# Reading a nanobody interface on a Helicobacter GP-PDE domain-containing protein

Target, a GP-PDE domain-containing protein from Helicobacter (possibly one domain of it): MLILGHPLIPSPRFIFIKNTDDIHSSTNNDIVYFEAHPKNLELAKYCFENSVNFSVVFLLHKTETDIFFLFNAFKPHYYIFKDIKQAITAQSHATNYLLDSKILFSMDLNDTELWEICAKNQIDGVISKDLILLK

Starting nanobody: QVQLVESGGGLVQAGGSLRLSCAASGFVSLIDVMAWYRQAPGKEREWVAAIKLSDGRTKYADSVKGRFTISRDNAKNTVYLQMNSLKPEDTAVYYCYVPLERPYWGQGTQVTVSA

The target site combines helical residues (L41, F48, F69, L70, N72, A73, F74, H93, T95, N96 and Y97) with loop residues (K75, L98, L99 and D100). Numbering runs sequentially along each chain, not by an antibody scheme, and both chains have a Y97.

All structures here are computed models, and the outcomes are predictions drawn from them, not measurements. Every swap is made in the binder, starting from the best design so far, the incumbent.

1. Binder V33, in CDR1, rests against target Y97. Should V33T go into affinity maturation? Yes; it is predicted to boost binding and becomes the incumbent. Threonine keeps the packing and hydrogen-bonds to that tyrosine's backbone, while binder P103 meets target F69. It probably helps by offering a hydroxyl in a valine-sized shape.

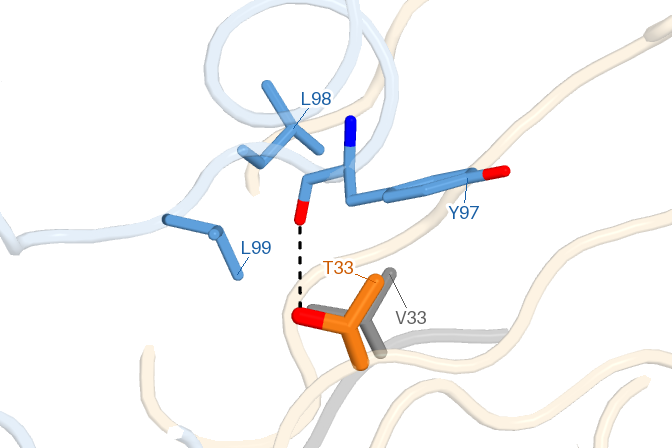
V33T, with the old side chain gray, the new one orange, and target Y97, L98 and L99 blue. These views use one predicted model apiece and draw its polar contacts as dashes; the text follows the consensus of the predictions, so the two can differ.

2. Binder D32, in CDR1, forms a salt bridge with target K75 but lies near the like-charged target D100. Would D32W leave binding unaffected? No, predicted binding drops. Tryptophan lies against target N72, Y97 and L99, but the bridge goes, as do hydrogen bonds from binder W47 and K52 to the target backbone. The added packing apparently cannot repay those losses.

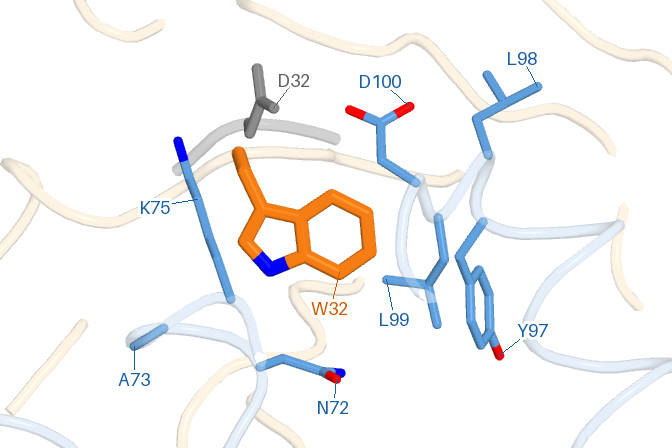
D32W beside target N72, K75, Y97, L99 and D100.

3. Binder T33 touches target Y97 and bonds to its backbone. Does T33F weaken binding? Yes, severely, in the model. Phenylalanine reaches target N96, Y97 and L98, but the nanobody shifts, losing its D32 salt bridge and its Y37 contacts with target Y97. The ring is probably too bulky.

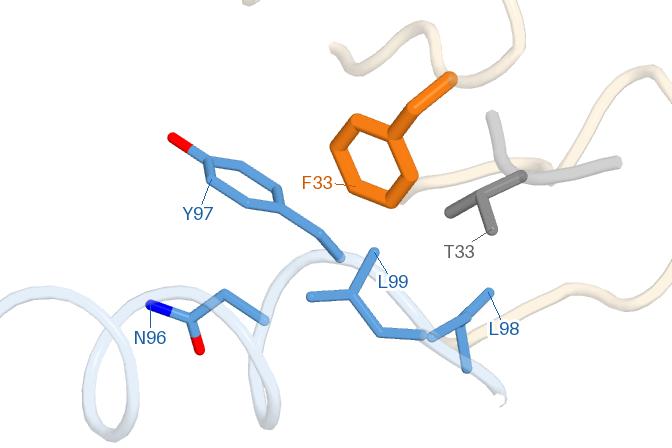
T33F beside target N96, Y97 and L98.

4. D32N neutralizes the binder residue paired with target K75. Is this variant better, worse or tied? Worse, by prediction. Asparagine only grazes target N72, A73 and K75. Since both replacements here fall short, the salt bridge seems to outweigh any repulsion from target D100.

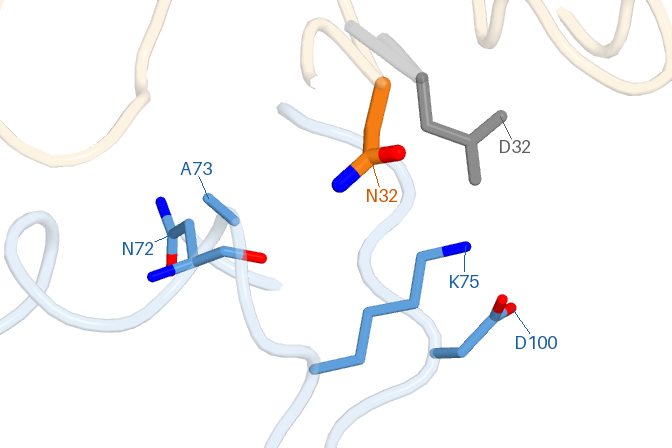
D32N beside target N72, A73, K75 and D100.

5. Binder K52, in CDR2, lies along target L98, hydrogen-bonds to its backbone and pairs with target D100. If built, would K52I beat the incumbent? Probably not; it is expected to fall far short. No reliable binding pose emerges, plausibly because isoleucine can supply neither polar interaction.

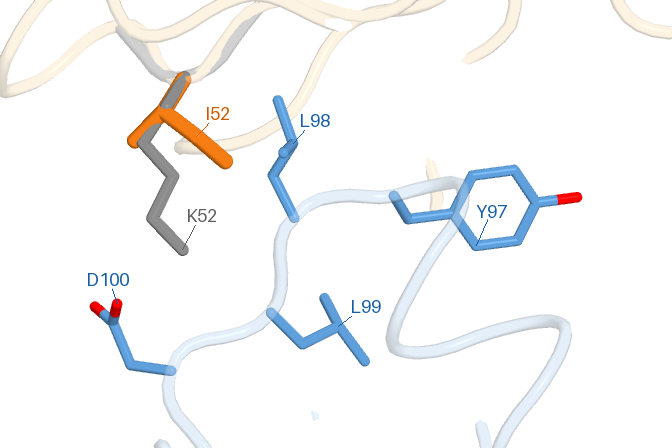
K52I laid onto the earlier design's pose, near target L98 and D100.

6. In CDR1, binder V28 has no consistent contact, L30 touches target A73, and T33 holds target Y97. Is binding diminished by V28I+L30S+T33P? Yes, predicted binding falls sharply. The model cannot place the nanobody with confidence. Proline removes the threonine hydroxyl, but the three swaps cannot be judged separately.

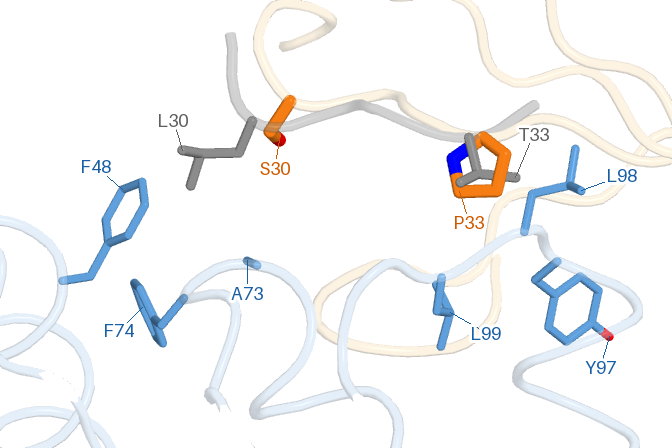
T33P and L30S near target A73, F74 and Y97.

7. Binder T33 holds target Y97; in CDR3, binder P99 touches target F69 and Y97, and binder E101 brushes target F69 and L70. Should T33I+P99W+E101Q be carried forward? No; it is predicted to undermine binding badly. The complex becomes uncertain. Crowding around target Y97 is possible, though no swap is isolated.

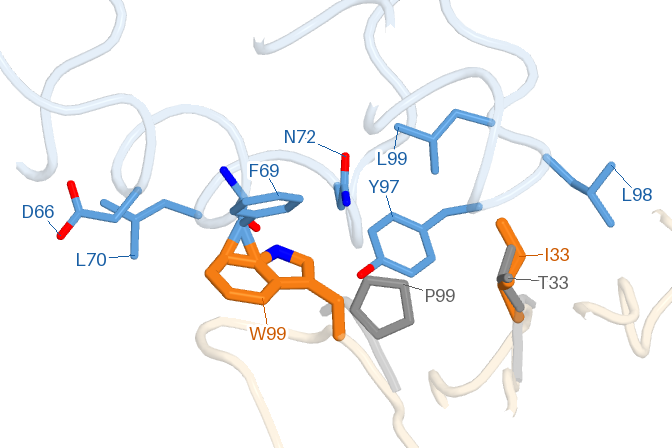
P99W and T33I near target F69, N72 and Y97.

8. Binder L30 and CDR3's L100 both touch target A73, while binder K52 engages target L98 and D100. Would L30W+K52F+L100Q leave binding unchanged? No, modelled binding drops steeply. There is no dependable pose. Losing the lysine may be enough, as K52I suggests, but the other swaps could contribute.

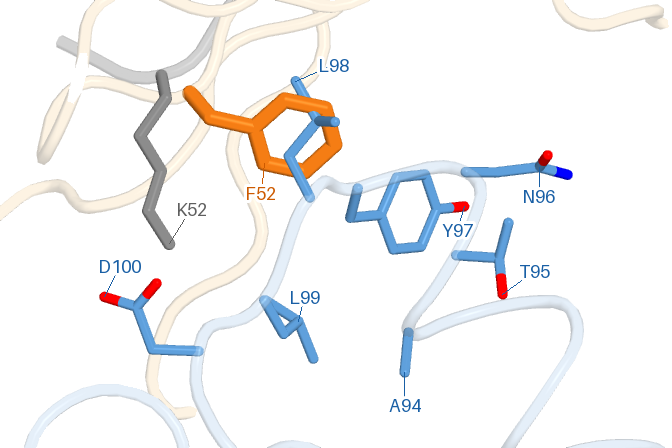
K52F laid onto the earlier design's pose, near target Y97, L98 and D100.

9. Binder D32 pairs with target K75, binder R57 in CDR2 pairs with target D100, and binder E101 skims target F69 and L70. Does D32N+R57W+E101Q weaken binding? Yes, greatly, by prediction. No convincing complex forms. Removing both salt bridges may be responsible, though each swap's share is unknown.

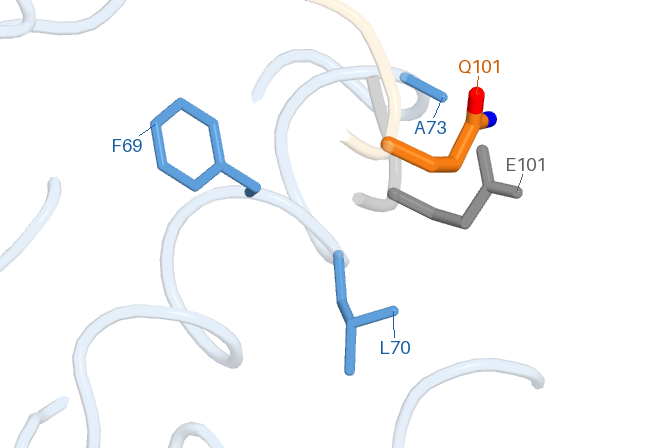
E101Q beside target F69, L70 and A73.

10. Binder P99 sits against target F69 and Y97. Is P99E better, worse or a tie? Better, the model says, and it joins V33T in the incumbent. Glutamate keeps those contacts and hydrogen-bonds to target N72 and H93, while its backbone bonds to target Y97. Binder Y37 lets go of that tyrosine, but binder A35 and the T33 backbone engage it, and binder A50 meets target L98. Satisfying polar groups beside the aromatic rings probably explains the gain.

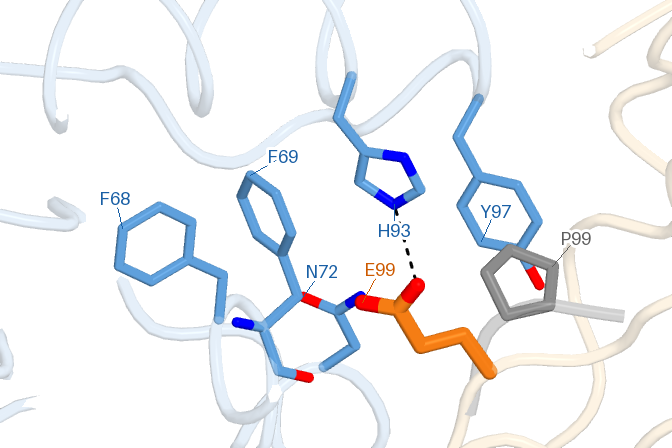
P99E beside target F69, N72, H93 and Y97.

11. Binder R57 pairs with target D100, its neighbor T58 grazes target L98, and binder E101 just reaches target L70 and A73. Would R57N+T58L+E101F outbind the incumbent? Most likely, according to the prediction, and all three swaps are kept. Binder N57 and L58 merely brush target L98, whereas binder F101 settles onto target L70, A73 and F74. Covering this hydrophobic patch may outweigh the lost salt bridge, although the swaps are not separated.

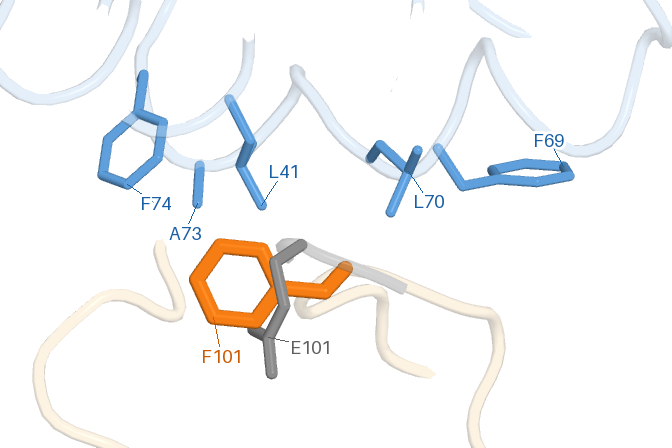
E101F beside target L70, A73 and F74.

12. Binder F101 now covers target L70, A73 and F74. Is binding diminished by F101D? Yes, computed binding declines. Aspartate hardly reaches target F69 and L70, and binder L30 and D32 lose their packing. This supports a role for the ring, since a short, charged side chain is a poor match for a nonpolar surface.

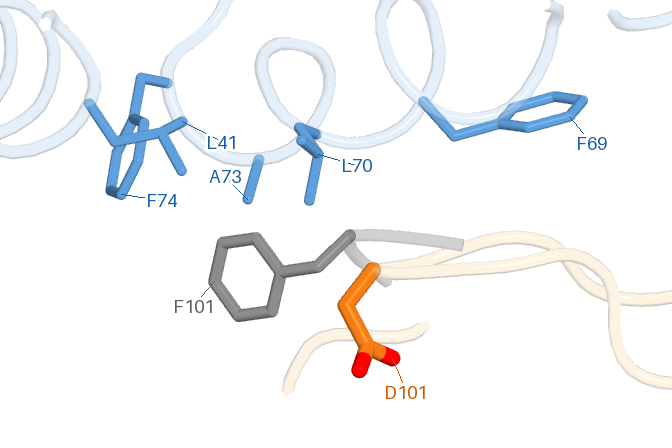
F101D beside target F69, L70, A73 and F74.

13. Binder E99 hydrogen-bonds to target N72, H93 and Y97. Does the reversion E99P belong in the next round? No; it is expected to damage binding heavily. Proline still touches target F69 and Y97, and binder Y37 regains its contacts. The likely trouble is that proline has neither a carboxylate nor a backbone NH for hydrogen bonding.

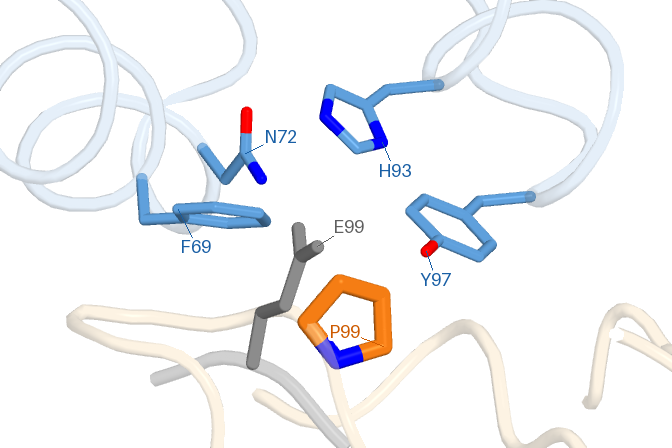
E99P beside target F69, N72, H93 and Y97.

14. Binder T33 now bonds to target Y97 through both backbone and side chain. Is it true that T33P leaves binding unaffected? No, predicted binding plunges. Proline retains only the packing, the nanobody moves, and binder D32 parts from target K75. The lost hydrogen bonds probably hold CDR1 in position.

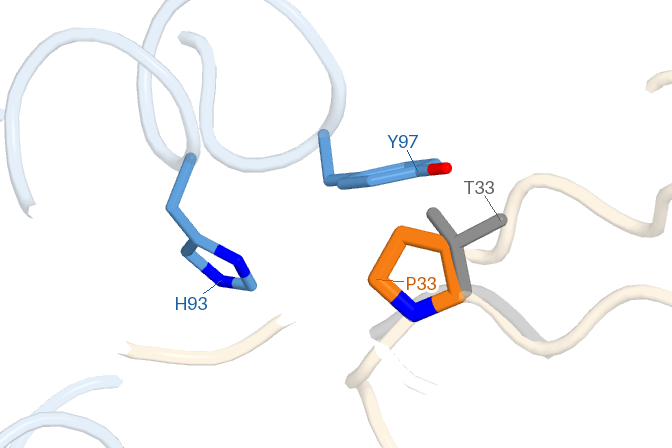
T33P near target H93 and Y97, with the old binder laid onto the new pose.

15. T33M puts a flexible side chain where threonine grips target Y97. Does it weaken binding? Yes, by a wide predicted margin. Methionine keeps the packing and the bond from its own backbone but lacks the hydroxyl, and binder L30 and D32 lose packing. Both the missing bond and the extra length may matter.

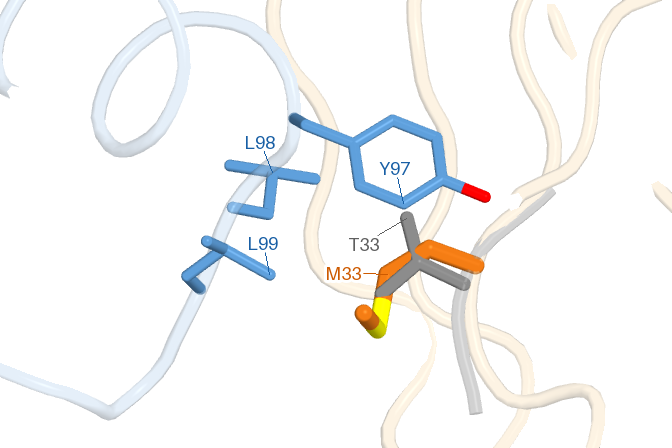
T33M beside target Y97, L98 and L99.

16. T33Y exchanges that threonine, bonded to target Y97, for another hydroxyl-bearing residue. Is it better, worse or even? Far worse, as computed. The model finds no trustworthy arrangement. A hydroxyl at the tip of a large ring presumably cannot replace one close to the backbone.

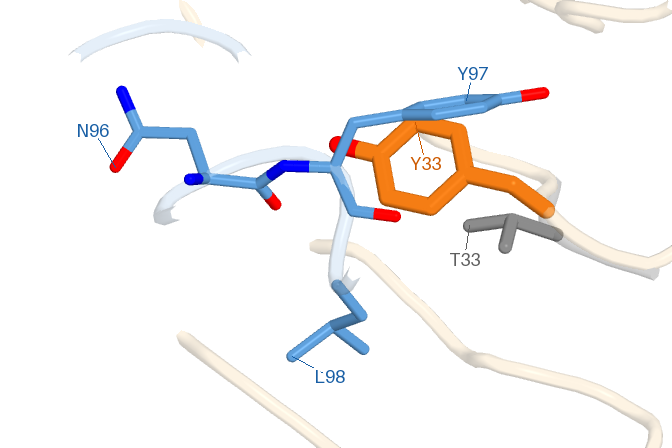
T33Y laid onto the earlier design's pose, near target N96, Y97 and L98.

17. Binder E99 contacts target F69, N72, H93 and Y97. Would E99Q, with nearly the same shape, beat the incumbent? Probably not; its predicted binding is far weaker. Glutamine preserves the packing and hydrogen bonds, so the contacts do not explain the result. The negative charge may matter, perhaps by strengthening the bond to target H93.

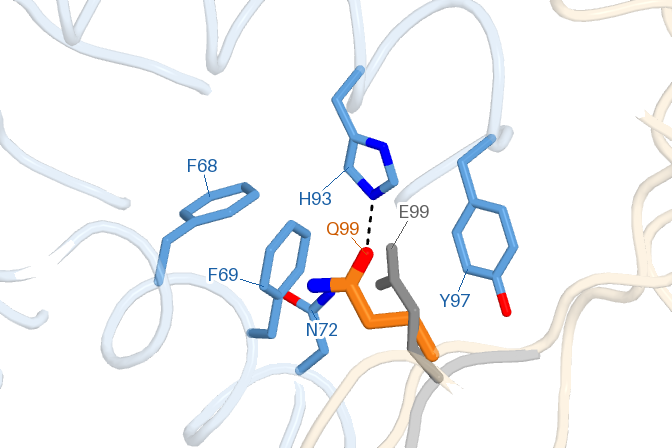
E99Q beside target F69, N72, H93 and Y97.

18. Binder K59, in CDR2, lies across target T95, N96 and L98. Is binding diminished by K59Q? Yes, drastically, in the prediction. The pose becomes unreliable, leaving the cause unclear, though lysine's long hydrocarbon stem or its charge could be needed.

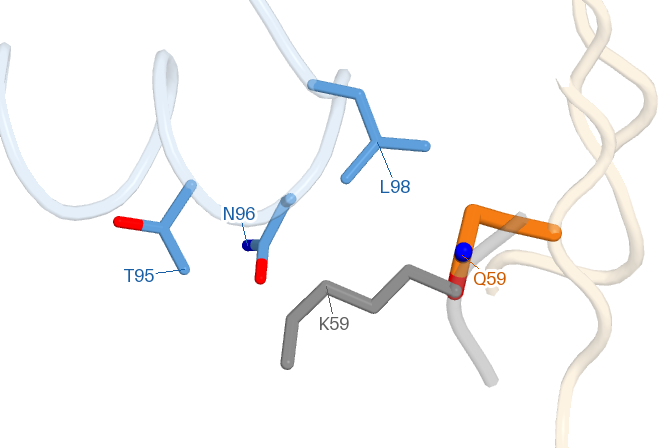
K59Q beside target T95, N96 and L98.

The best design overall is variant 11, which carries V33T+R57N+T58L+P99E+E101F and is predicted to bind far better than the start, with a confidently modelled interface.

Final nanobody: QVQLVESGGGLVQAGGSLRLSCAASGFVSLIDTMAWYRQAPGKEREWVAAIKLSDGNLKYADSVKGRFTISRDNAKNTVYLQMNSLKPEDTAVYYCYVELFRPYWGQGTQVTVSA

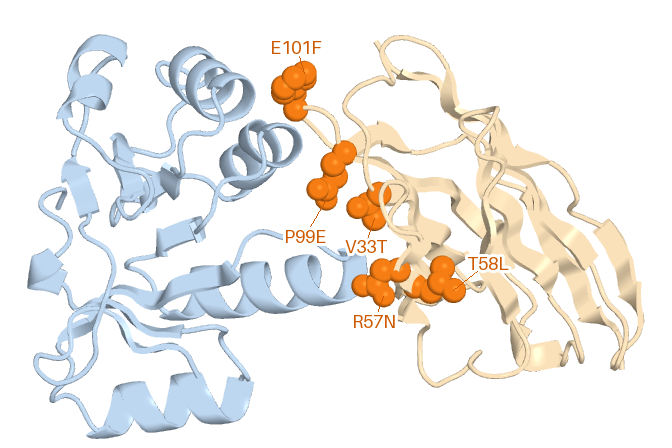
The final complex, with the target pale blue, the binder pale orange and side chains that differ from the start as orange spheres.

What, then, does this target want? The predictions favor a binder that surrounds target Y97 with packing and hydrogen bonds. Binder position 33 does best with threonine, compact and able to bond to the target backbone. Position 99 prefers glutamate, which reaches target N72 and H93 and which even glutamine cannot replace. At position 101, hydrophobic phenylalanine suits target L70, A73 and F74.

Around that core, the models favor keeping binder D32 opposite target K75, binder K52 against target L98 and D100, and binder K59 across target T95, N96 and L98. Binder A35, W47, A50 and Y97 also make contacts but are never varied, while the salt bridge from binder R57 appears expendable, at least alongside T58L+E101F. In the binder, the predictions argue against bulk at 33, proline at 33 or 99, an acid at 101, and removing the charge at 32, 52, 59 or 99.